User: My target is a carrier domain-containing protein from Planctomycetia, possibly just one domain of it: MNVLIEILNEILDDAGRETVSVLSPNLRLKEDLGMDSLEMAVLTVKLEAMTGVDVFANGVVRTIGEIQEQLSA
My starting binder is a nanobody of 119 residues: EVQLVESGGGVVQPGGSLRLSCAASGSISGAVYIAWYRQAPGKQRELVALITGSGGTHSADSVKGRFTISRVNAKDTVYLQMNSLRPEDTALYYCYMDRYLRGVTSRYWGQGTLVTVSS

This is the structural model for those sequences.
């Protein structure tokens, strides 16, 4: 199950924005998905709650691929 | 099932203050985060502030320094202290709880409380 796309689509849908059906590793969280810093905080706490991984532990994360890398480590 | 009930909304002049309350009908145990959203007429709903299960707080840039989210776990209640209110803060404010318990995500929305900032 792809927890990441589920969480991202919840965030997008709650903001009234179009959800995504495919997560390209090149998608940028701010520039392509329009996420602000508060929505990034939501992503962080939900991912940690569901997977045990804090994907921002080592600094700024900009793309889907960078998140996927940390979830698979 | 948890119900969220907001209160504290009203009409206030610019520069004024209000404190919103969000009372949960059940335990807020297992909350990933609890948040306030707002939606002005004709605009998209926006996330305003959140408080995490560990107590960390975050707020939108548009309200940073003016709004403070807090919670009192013993009362199963979350607050939004709104200071230095502006006409653009006029909106319906919703309480939201995201809970992850026993592998299940549950999402709860309140009915909203109206805040009007006008002279």
């Amino acid at each position: 199950m792809n927890v990441l796309i589920e969480i991202l689509n919840e965030i997008l849908d709650d903001a009234g924005r179009e959800t995504v059906s495919v997560l390209s590793p090149n998608l940028r969280l701010k520039e392509d998905l329009g996420m602000d810093s508060l929505e990034m905080a939501v992503l962080t706490v939900k991912l940690e709650a569901m997977t045990g991984v804090d994907v921002f532990a080592n600094g700024v994360v900009r793309t889907i691929g960078e998140i996927q890398e940390q979830l698979s480590a | 099932e948890v119900q969220l009930v907001e209160s504290g909304g009203g009409v206030v002049q610019p520069g004024g203050s209000l404190r919103l309350s969000c009372a949960a009908s059940g335990s807020i145990s297992g909350a990933v985060y609890i948040a306030w959203y707002r939606q002005a007429p004709g605009k998209q709903r926006e996330l305003v502030a959140l408080i995490t299960g560990s107590g960390g707080t975050h707020s939108a840039d548009s309200v940073k320094g003016r709004f403070t989210i807090s919670r009192v776990n013993a009362k199963d209640t979350v607050y939004l202290q709104m200071n230095s209110l502006r006409p653009e803060d006029t909106a319906l404010y919703y309480c939201y709880m995201d809970r992850y318990l026993r592998g299940v995500t549950s999402r709860y929305w309140g009915q909203g409380t109206l805040v009007t900032v006008s002279s």
How does it sit on the target?

Advisor: The structures and binding effects here all come from computation, so they are plausible estimates rather than measurements. Numbering runs sequentially along each chain, not by an antibody scheme.

The nanobody covers a mostly helical face. In CDR1, V32 lies against target V45, K46 and A49, and Y33 against V42, V45 and K46. Binder L47 and L50 meet target L38, while CDR2's T52 and H58 meet V45 and A41, respectively. Framework residues Q44 and R45 hydrogen bond to the target backbone at G16 and D14.

In CDR3, D98 forms a salt bridge with target K46 but sits near the like-charged E10. Y100 covers target A49 and M50, and R107 rests on E10 while pairing with D14. This design is our first reference, the best so far against which a variant is compared.

User: Suppose R107F were introduced into the binder. What would happen to its binding?

Advisor: It would probably weaken. Phenylalanine still rests against target E10 but cannot form arginine's salt bridge with D14. This acidic patch seems to favor a positive charge over a nonpolar ring.

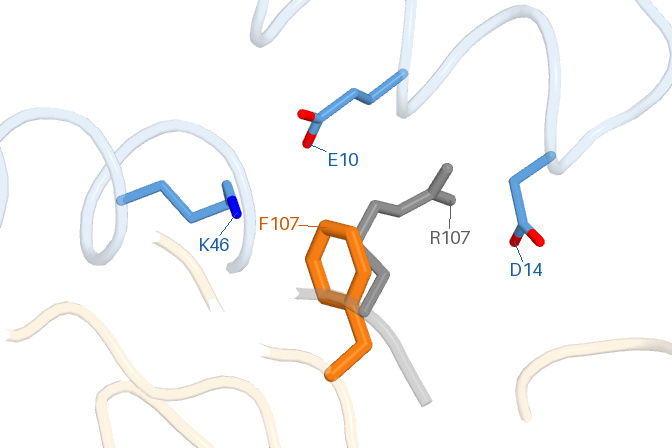
R107F near target E10, D14 and K46, with the old side chain gray, the new one orange and target residues blue. Each close-up shows one of several predicted models, with close polar atoms joined by dashes; the text goes by what most predictions agree on, which may be fewer bonds.

User: Would ordering T105I give me a better binder than I have now?

Advisor: No, a far worse one is predicted. T105 in CDR3 only grazes target E10, K46 and M50, yet with isoleucine the complex cannot be modelled reliably. Extra bulk or the missing hydroxyl could be responsible, but such light contacts don't explain so large an effect.

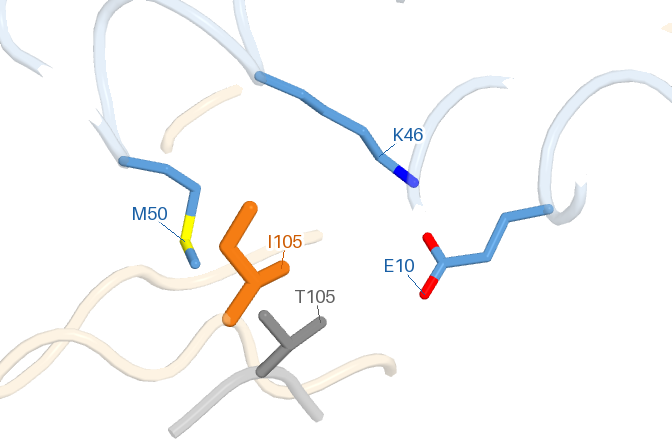
T105I with target E10, K46 and M50.

User: Is binding to the target enhanced by the D98R variant?

Advisor: No, it is expected to be greatly diminished, and no dependable binding arrangement emerges. Arginine might seem to suit target E10, but it replaces the salt bridge to K46 with a long, positive side chain that may repel that lysine.

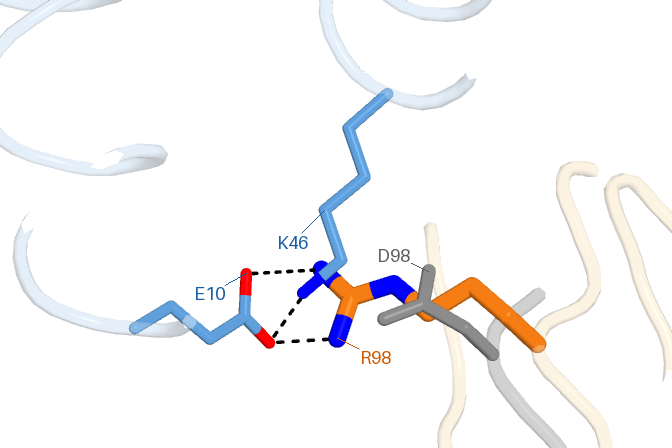
D98R with target E10 and K46.

User: Does L50E cost us anything in binding?

Advisor: Yes, much of the predicted binding is lost. L50 in CDR2 makes a hydrophobic contact with target L38, and with glutamate there the nanobody's placement becomes uncertain. Burying a charge against a leucine is probably costly.

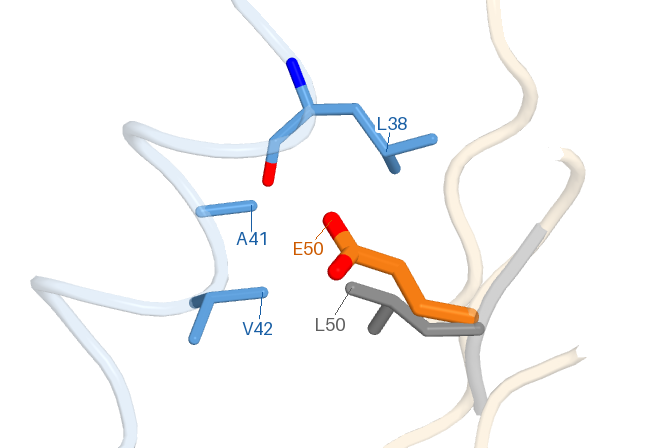
L50E laid onto the earlier design's pose, with target L38, A41 and V42.

User: What would happen if H58D were introduced?

Advisor: Binding would likely improve. This CDR2 position trades histidine's contact with target A41 for aspartate's contact with L38. The shorter side chain may fit more comfortably, though no new salt bridge or hydrogen bond accounts for the gain. The H58D variant becomes the reference.

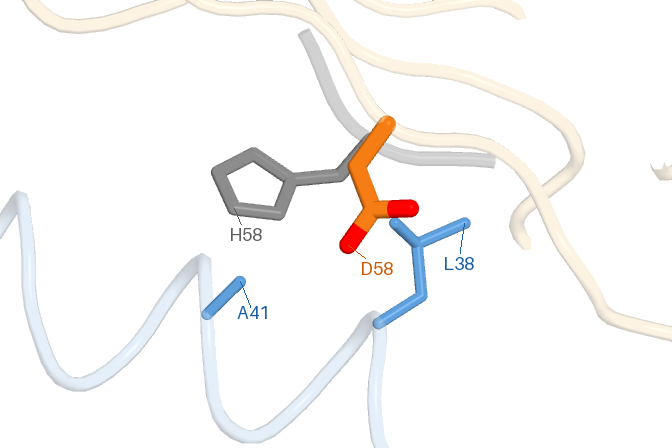
H58D with target L38 and A41.

User: Would ordering D98Q get me a better binder?

Advisor: No, it is predicted to be much worse. Glutamine removes the like charge beside target E10 and still touches K46, but the salt bridge is gone, as is binder V32's contact with K46. Binder Y96 gains a hydrogen bond to D14, and R107 a salt bridge to D13, apparently without compensating. The longer, flexible side chain may fit poorly here.

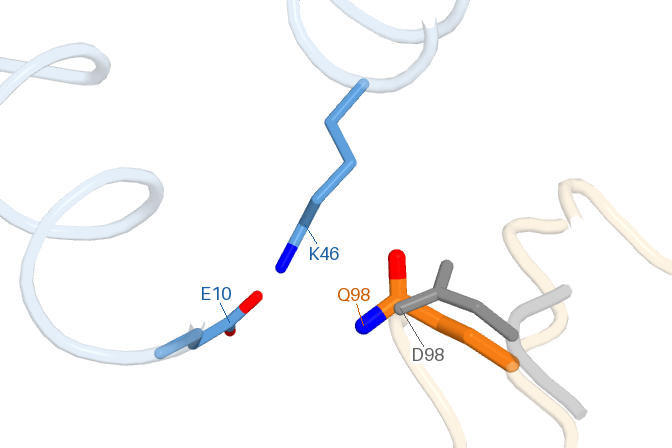
D98Q with target E10 and K46.

User: Is binding enhanced by D98S together with R99Q?

Advisor: No, it is essentially unaltered in the prediction, so the reference stays. Serine replaces the salt bridge to target K46 with a hydrogen bond and carries no charge to oppose E10. Position 99 has no lasting contact with either side chain. Elsewhere, binder Y96 engages D14 and T105 settles against M50. The K46 salt bridge therefore seems replaceable, at least in this combination.

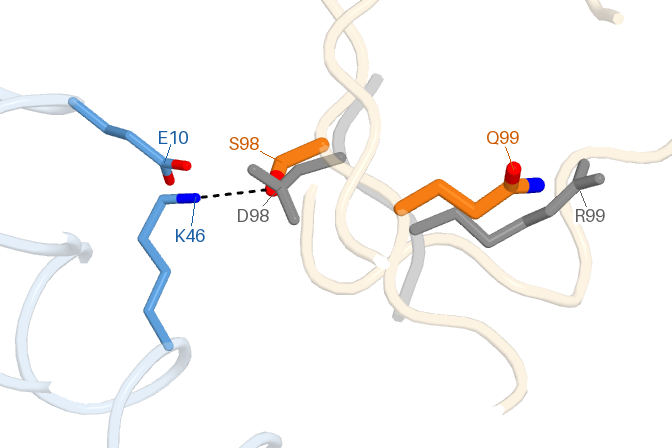
D98S and R99Q with target E10 and K46.

User: Do D58N and Y100S together cost us anything?

Advisor: Yes, some binding is expected to be lost. Asparagine keeps the contact with target L38, but serine only brushes A49 and M50, which tyrosine covers. Binder R107 also ends up near the like-charged K46. Reduced hydrophobic cover is a plausible cause, though this pair cannot separate the two substitutions.

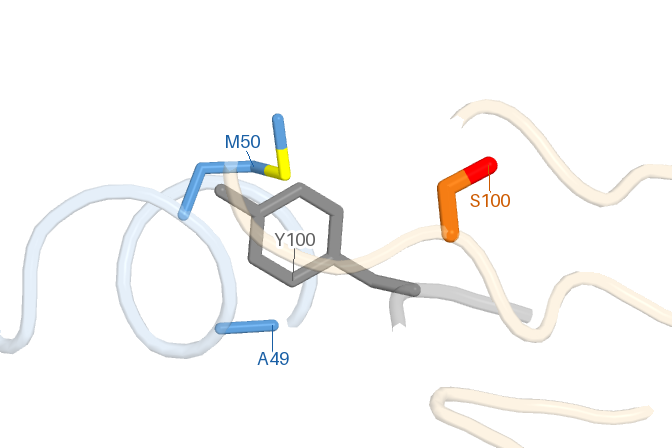
Y100S with target A49 and M50.

User: Suppose V32P and D58Y were introduced. What then?

Advisor: Binding would probably weaken sharply. Proline keeps only A49 of valine's target partners, losing V45 and K46, and may also distort CDR1. Tyrosine at 58 reaches both L38 and A41, and binder L50 picks up V42, but L47 loses target E39 and D98 lies less snugly against K46. Either substitution could be responsible.

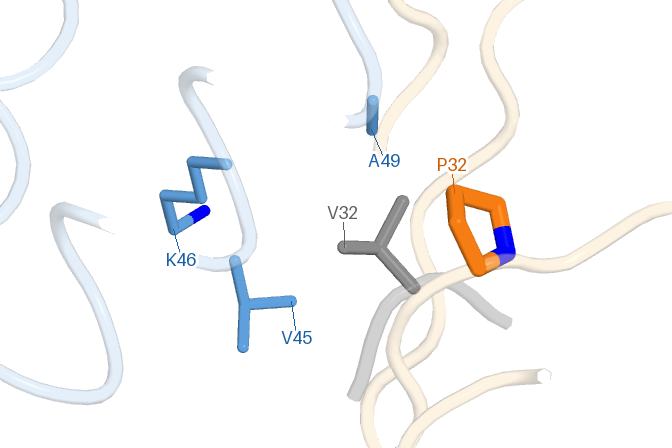
V32P with target V45, K46 and A49.

User: Would ordering G56R give me a better binder?

Advisor: No, the prediction is an equivalent one. Neither glycine nor arginine at this CDR2 position keeps steady contact with the target, so the added charge seems to have no partner. The reference is unchanged.

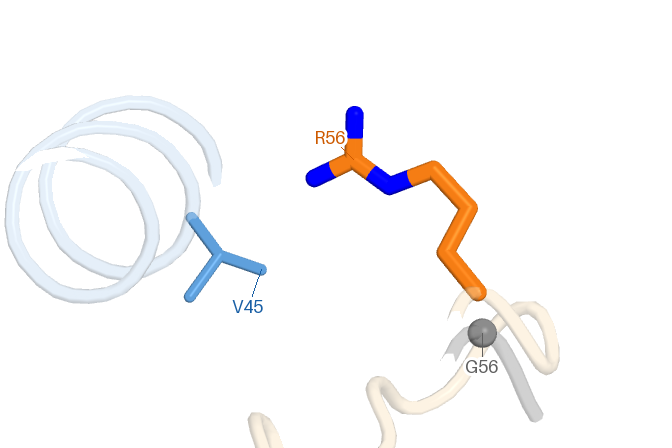
G56R with target V45.

User: Does the Y100G variant enhance binding?

Advisor: No, modelled binding is diminished. Glycine has no side chain to cover target A49 and M50, and binder V32 and D98 both lose close packing with K46, although Y96 gains a hydrogen bond to D14. This suggests that the hydrophobic cover matters, and a more flexible loop could add to the cost.

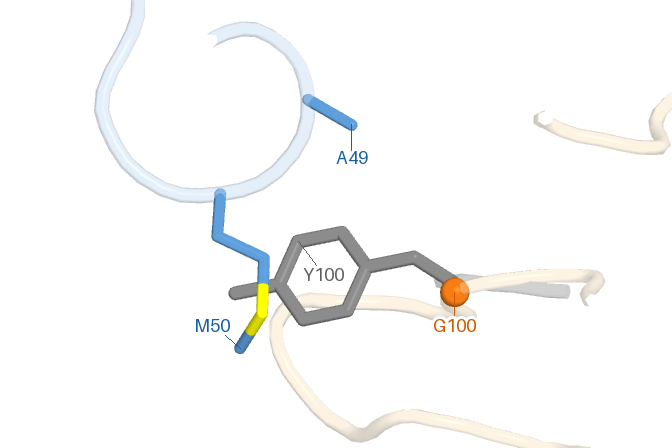
Y100G with target A49 and M50.

User: Is there any cost to R107N?

Advisor: Yes, a loss of binding is predicted. Asparagine hydrogen bonds to target E10 but gives up the salt bridge to D14. As with phenylalanine, a neutral contact with E10 appears to be no substitute for arginine's charge and reach.

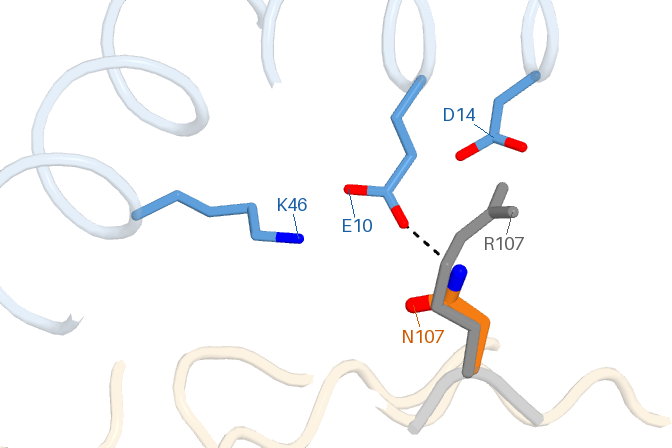
R107N with target E10, D14 and K46.

User: What would V32Q do to binding?

Advisor: It would likely weaken a great deal, and the model finds no convincing placement. Valine nestles against target V45, K46 and A49, a surface that is largely nonpolar if lysine's carbon chain is included. Glutamine is probably too long and polar for it.

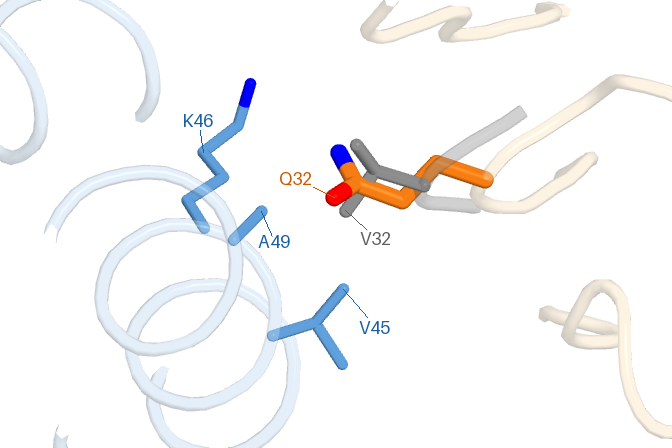
V32Q with target V45, K46 and A49.

User: If I ordered Y100E, would I have a better binder?

Advisor: No, a worse one is expected. Glutamate makes no lasting contact where tyrosine lies over target A49 and M50. Those nonpolar residues offer a carboxylate little, which fits the result with glycine.

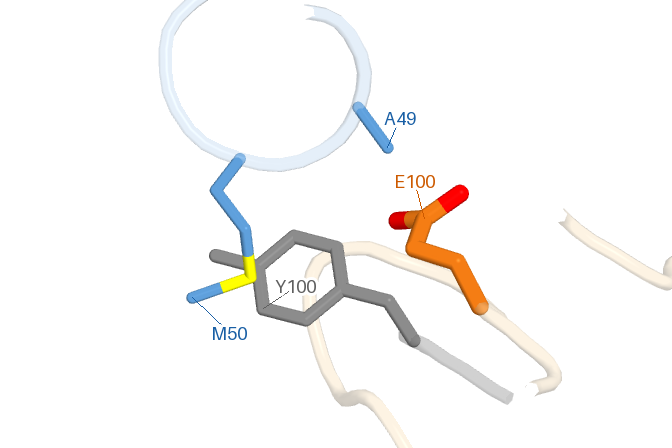
Y100E with target A49 and M50.

User: Is binding enhanced by T105V?

Advisor: No, it is greatly diminished in the prediction, with no trustworthy pose. Valine is about threonine's size, so bulk alone is an unlikely explanation for this result and the isoleucine one. Both remove the hydroxyl, which may help shape CDR3 or suit the charged target E10 and K46 nearby. Threonine's faint contacts don't settle the matter.

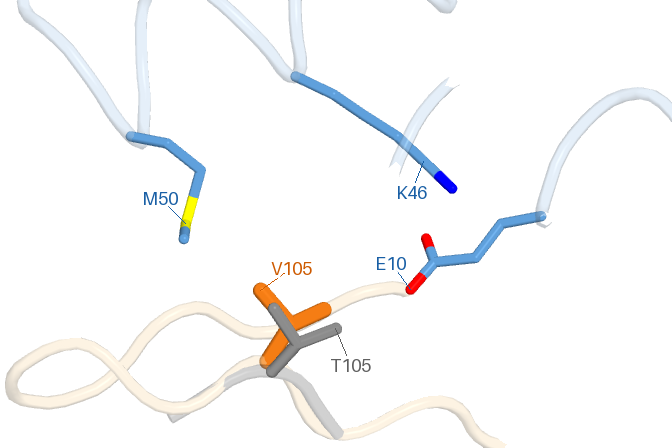
T105V with target E10, K46 and M50.

User: Does combining T52L and R107E cost us anything?

Advisor: Yes, the computed loss is large. Leucine rests against target V45, which T52 only skims in the reference. Glutamate at 107 still touches E10, but replaces the salt bridge with a negative charge beside both E10 and D14. Binder D98 also loosens against K46, while Y96 gains D14 and T105 gains M50. Repulsion is the likeliest cause given the other substitutions at 107, though T52L is not tested alone.

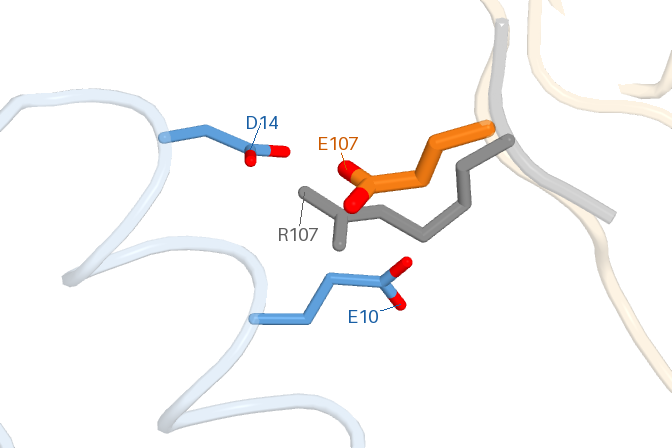
R107E with target E10 and D14.

User: Suppose D98Y and Y100V went in together. What would happen?

Advisor: Binding would likely improve. Tyrosine at 98 gives up the salt bridge but lies against target K46 and E10, and hydrogen bonds to E10 where aspartate presents a like charge. Valine at 100 keeps a hydrophobic contact with M50, though not A49. Binder Y96 engages D14 and T105 meets M50, while V32 loses K46.

A ring spanning E10 and K46 is an appealing explanation, but neither substitution can be credited alone. Both join H58D in the new reference.

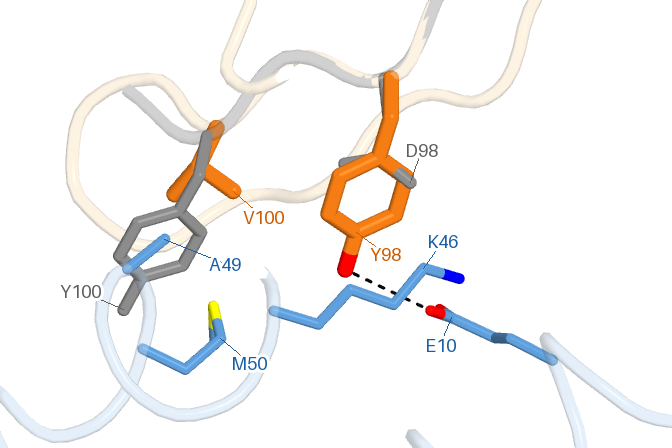
D98Y and Y100V with target E10, K46, A49 and M50.

User: Would ordering Y98W give me a better binder than that?

Advisor: Yes, a better one is predicted. Tryptophan keeps the hydrogen bond to target E10 and the contact with K46, and lies across A49 and M50 instead of against E10. Binder R107 also gains a salt bridge to E10. The larger ring seems to suit this boundary between charged and nonpolar surface, donating a hydrogen bond on one side and covering the other. This variant becomes the reference.

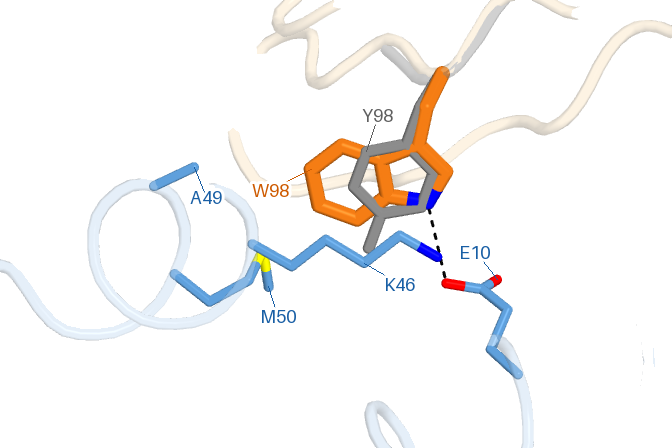
Y98W with target E10, K46, A49 and M50.

User: Is binding enhanced by G53S with W98E?

Advisor: No, it is expected to be greatly diminished. Position 53 in CDR2 stays clear of the target either way. Glutamate forms a salt bridge with target K46, but loses the contacts with A49 and M50 and swaps the E10 hydrogen bond for a like charge. Binder Y96 lets go of D14, and Q44 of R17, although V32 and Y33 gain V45, and V100 gains A49. Losing the ring probably dominates, but an effect of G53S on loop shape can't be excluded.

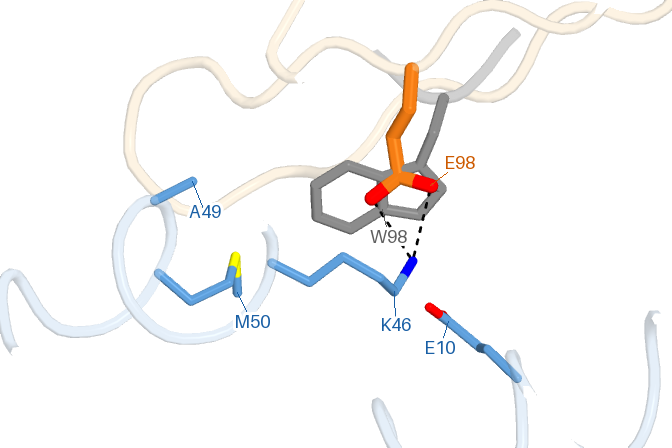
W98E with target E10, K46, A49 and M50.

User: Which design is best overall?

Advisor: The one carrying H58D, D98W and Y100V relative to the start. It is predicted to bind far better than the starting nanobody, with a confidently modelled interface.

Its sequence is: EVQLVESGGGVVQPGGSLRLSCAASGSISGAVYIAWYRQAPGKQRELVALITGSGGTDSADSVKGRFTISRVNAKDTVYLQMNSLRPEDTALYYCYMWRVLRGVTSRYWGQGTLVTVSS

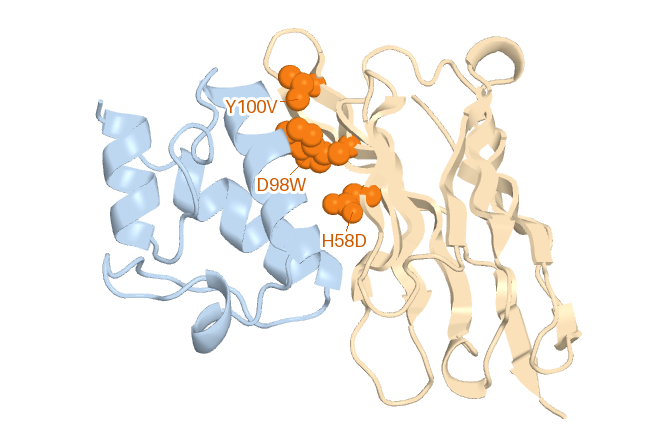
The whole final complex, with the target pale blue, the binder pale orange and the side chains that differ from the start as orange spheres.

User: So what does this target want from a binder?

Advisor: The predictions favor a large aromatic hydrogen bond donor at binder position 98, ideally tryptophan, linking target E10 to K46, A49 and M50. They also favor arginine at 107, which in the final design pairs with target E10, D13 and D14. Binder Y37, R45, Y96 and W109 surround D14 as well, though their importance is untested.

Along the target's nonpolar stretch, they favor compact valine at 32 against A49, leucine at 50 against L38, and a side chain with nonpolar surface at 100 against M50. Binder Y33 and L47, also untested, add to this cover. Aspartate is preferred to histidine at 58, and threonine is worth keeping at 105, both for reasons the contacts leave unclear.

The predictions argue against neutral or acidic replacements at 107, long, flexible polar or charged residues at 98, glutamate at 50, glutamine at 32, tiny or acidic residues at 100, and valine or isoleucine at 105. Adding a charge that reaches no partner, as at 56, is expected to bring nothing.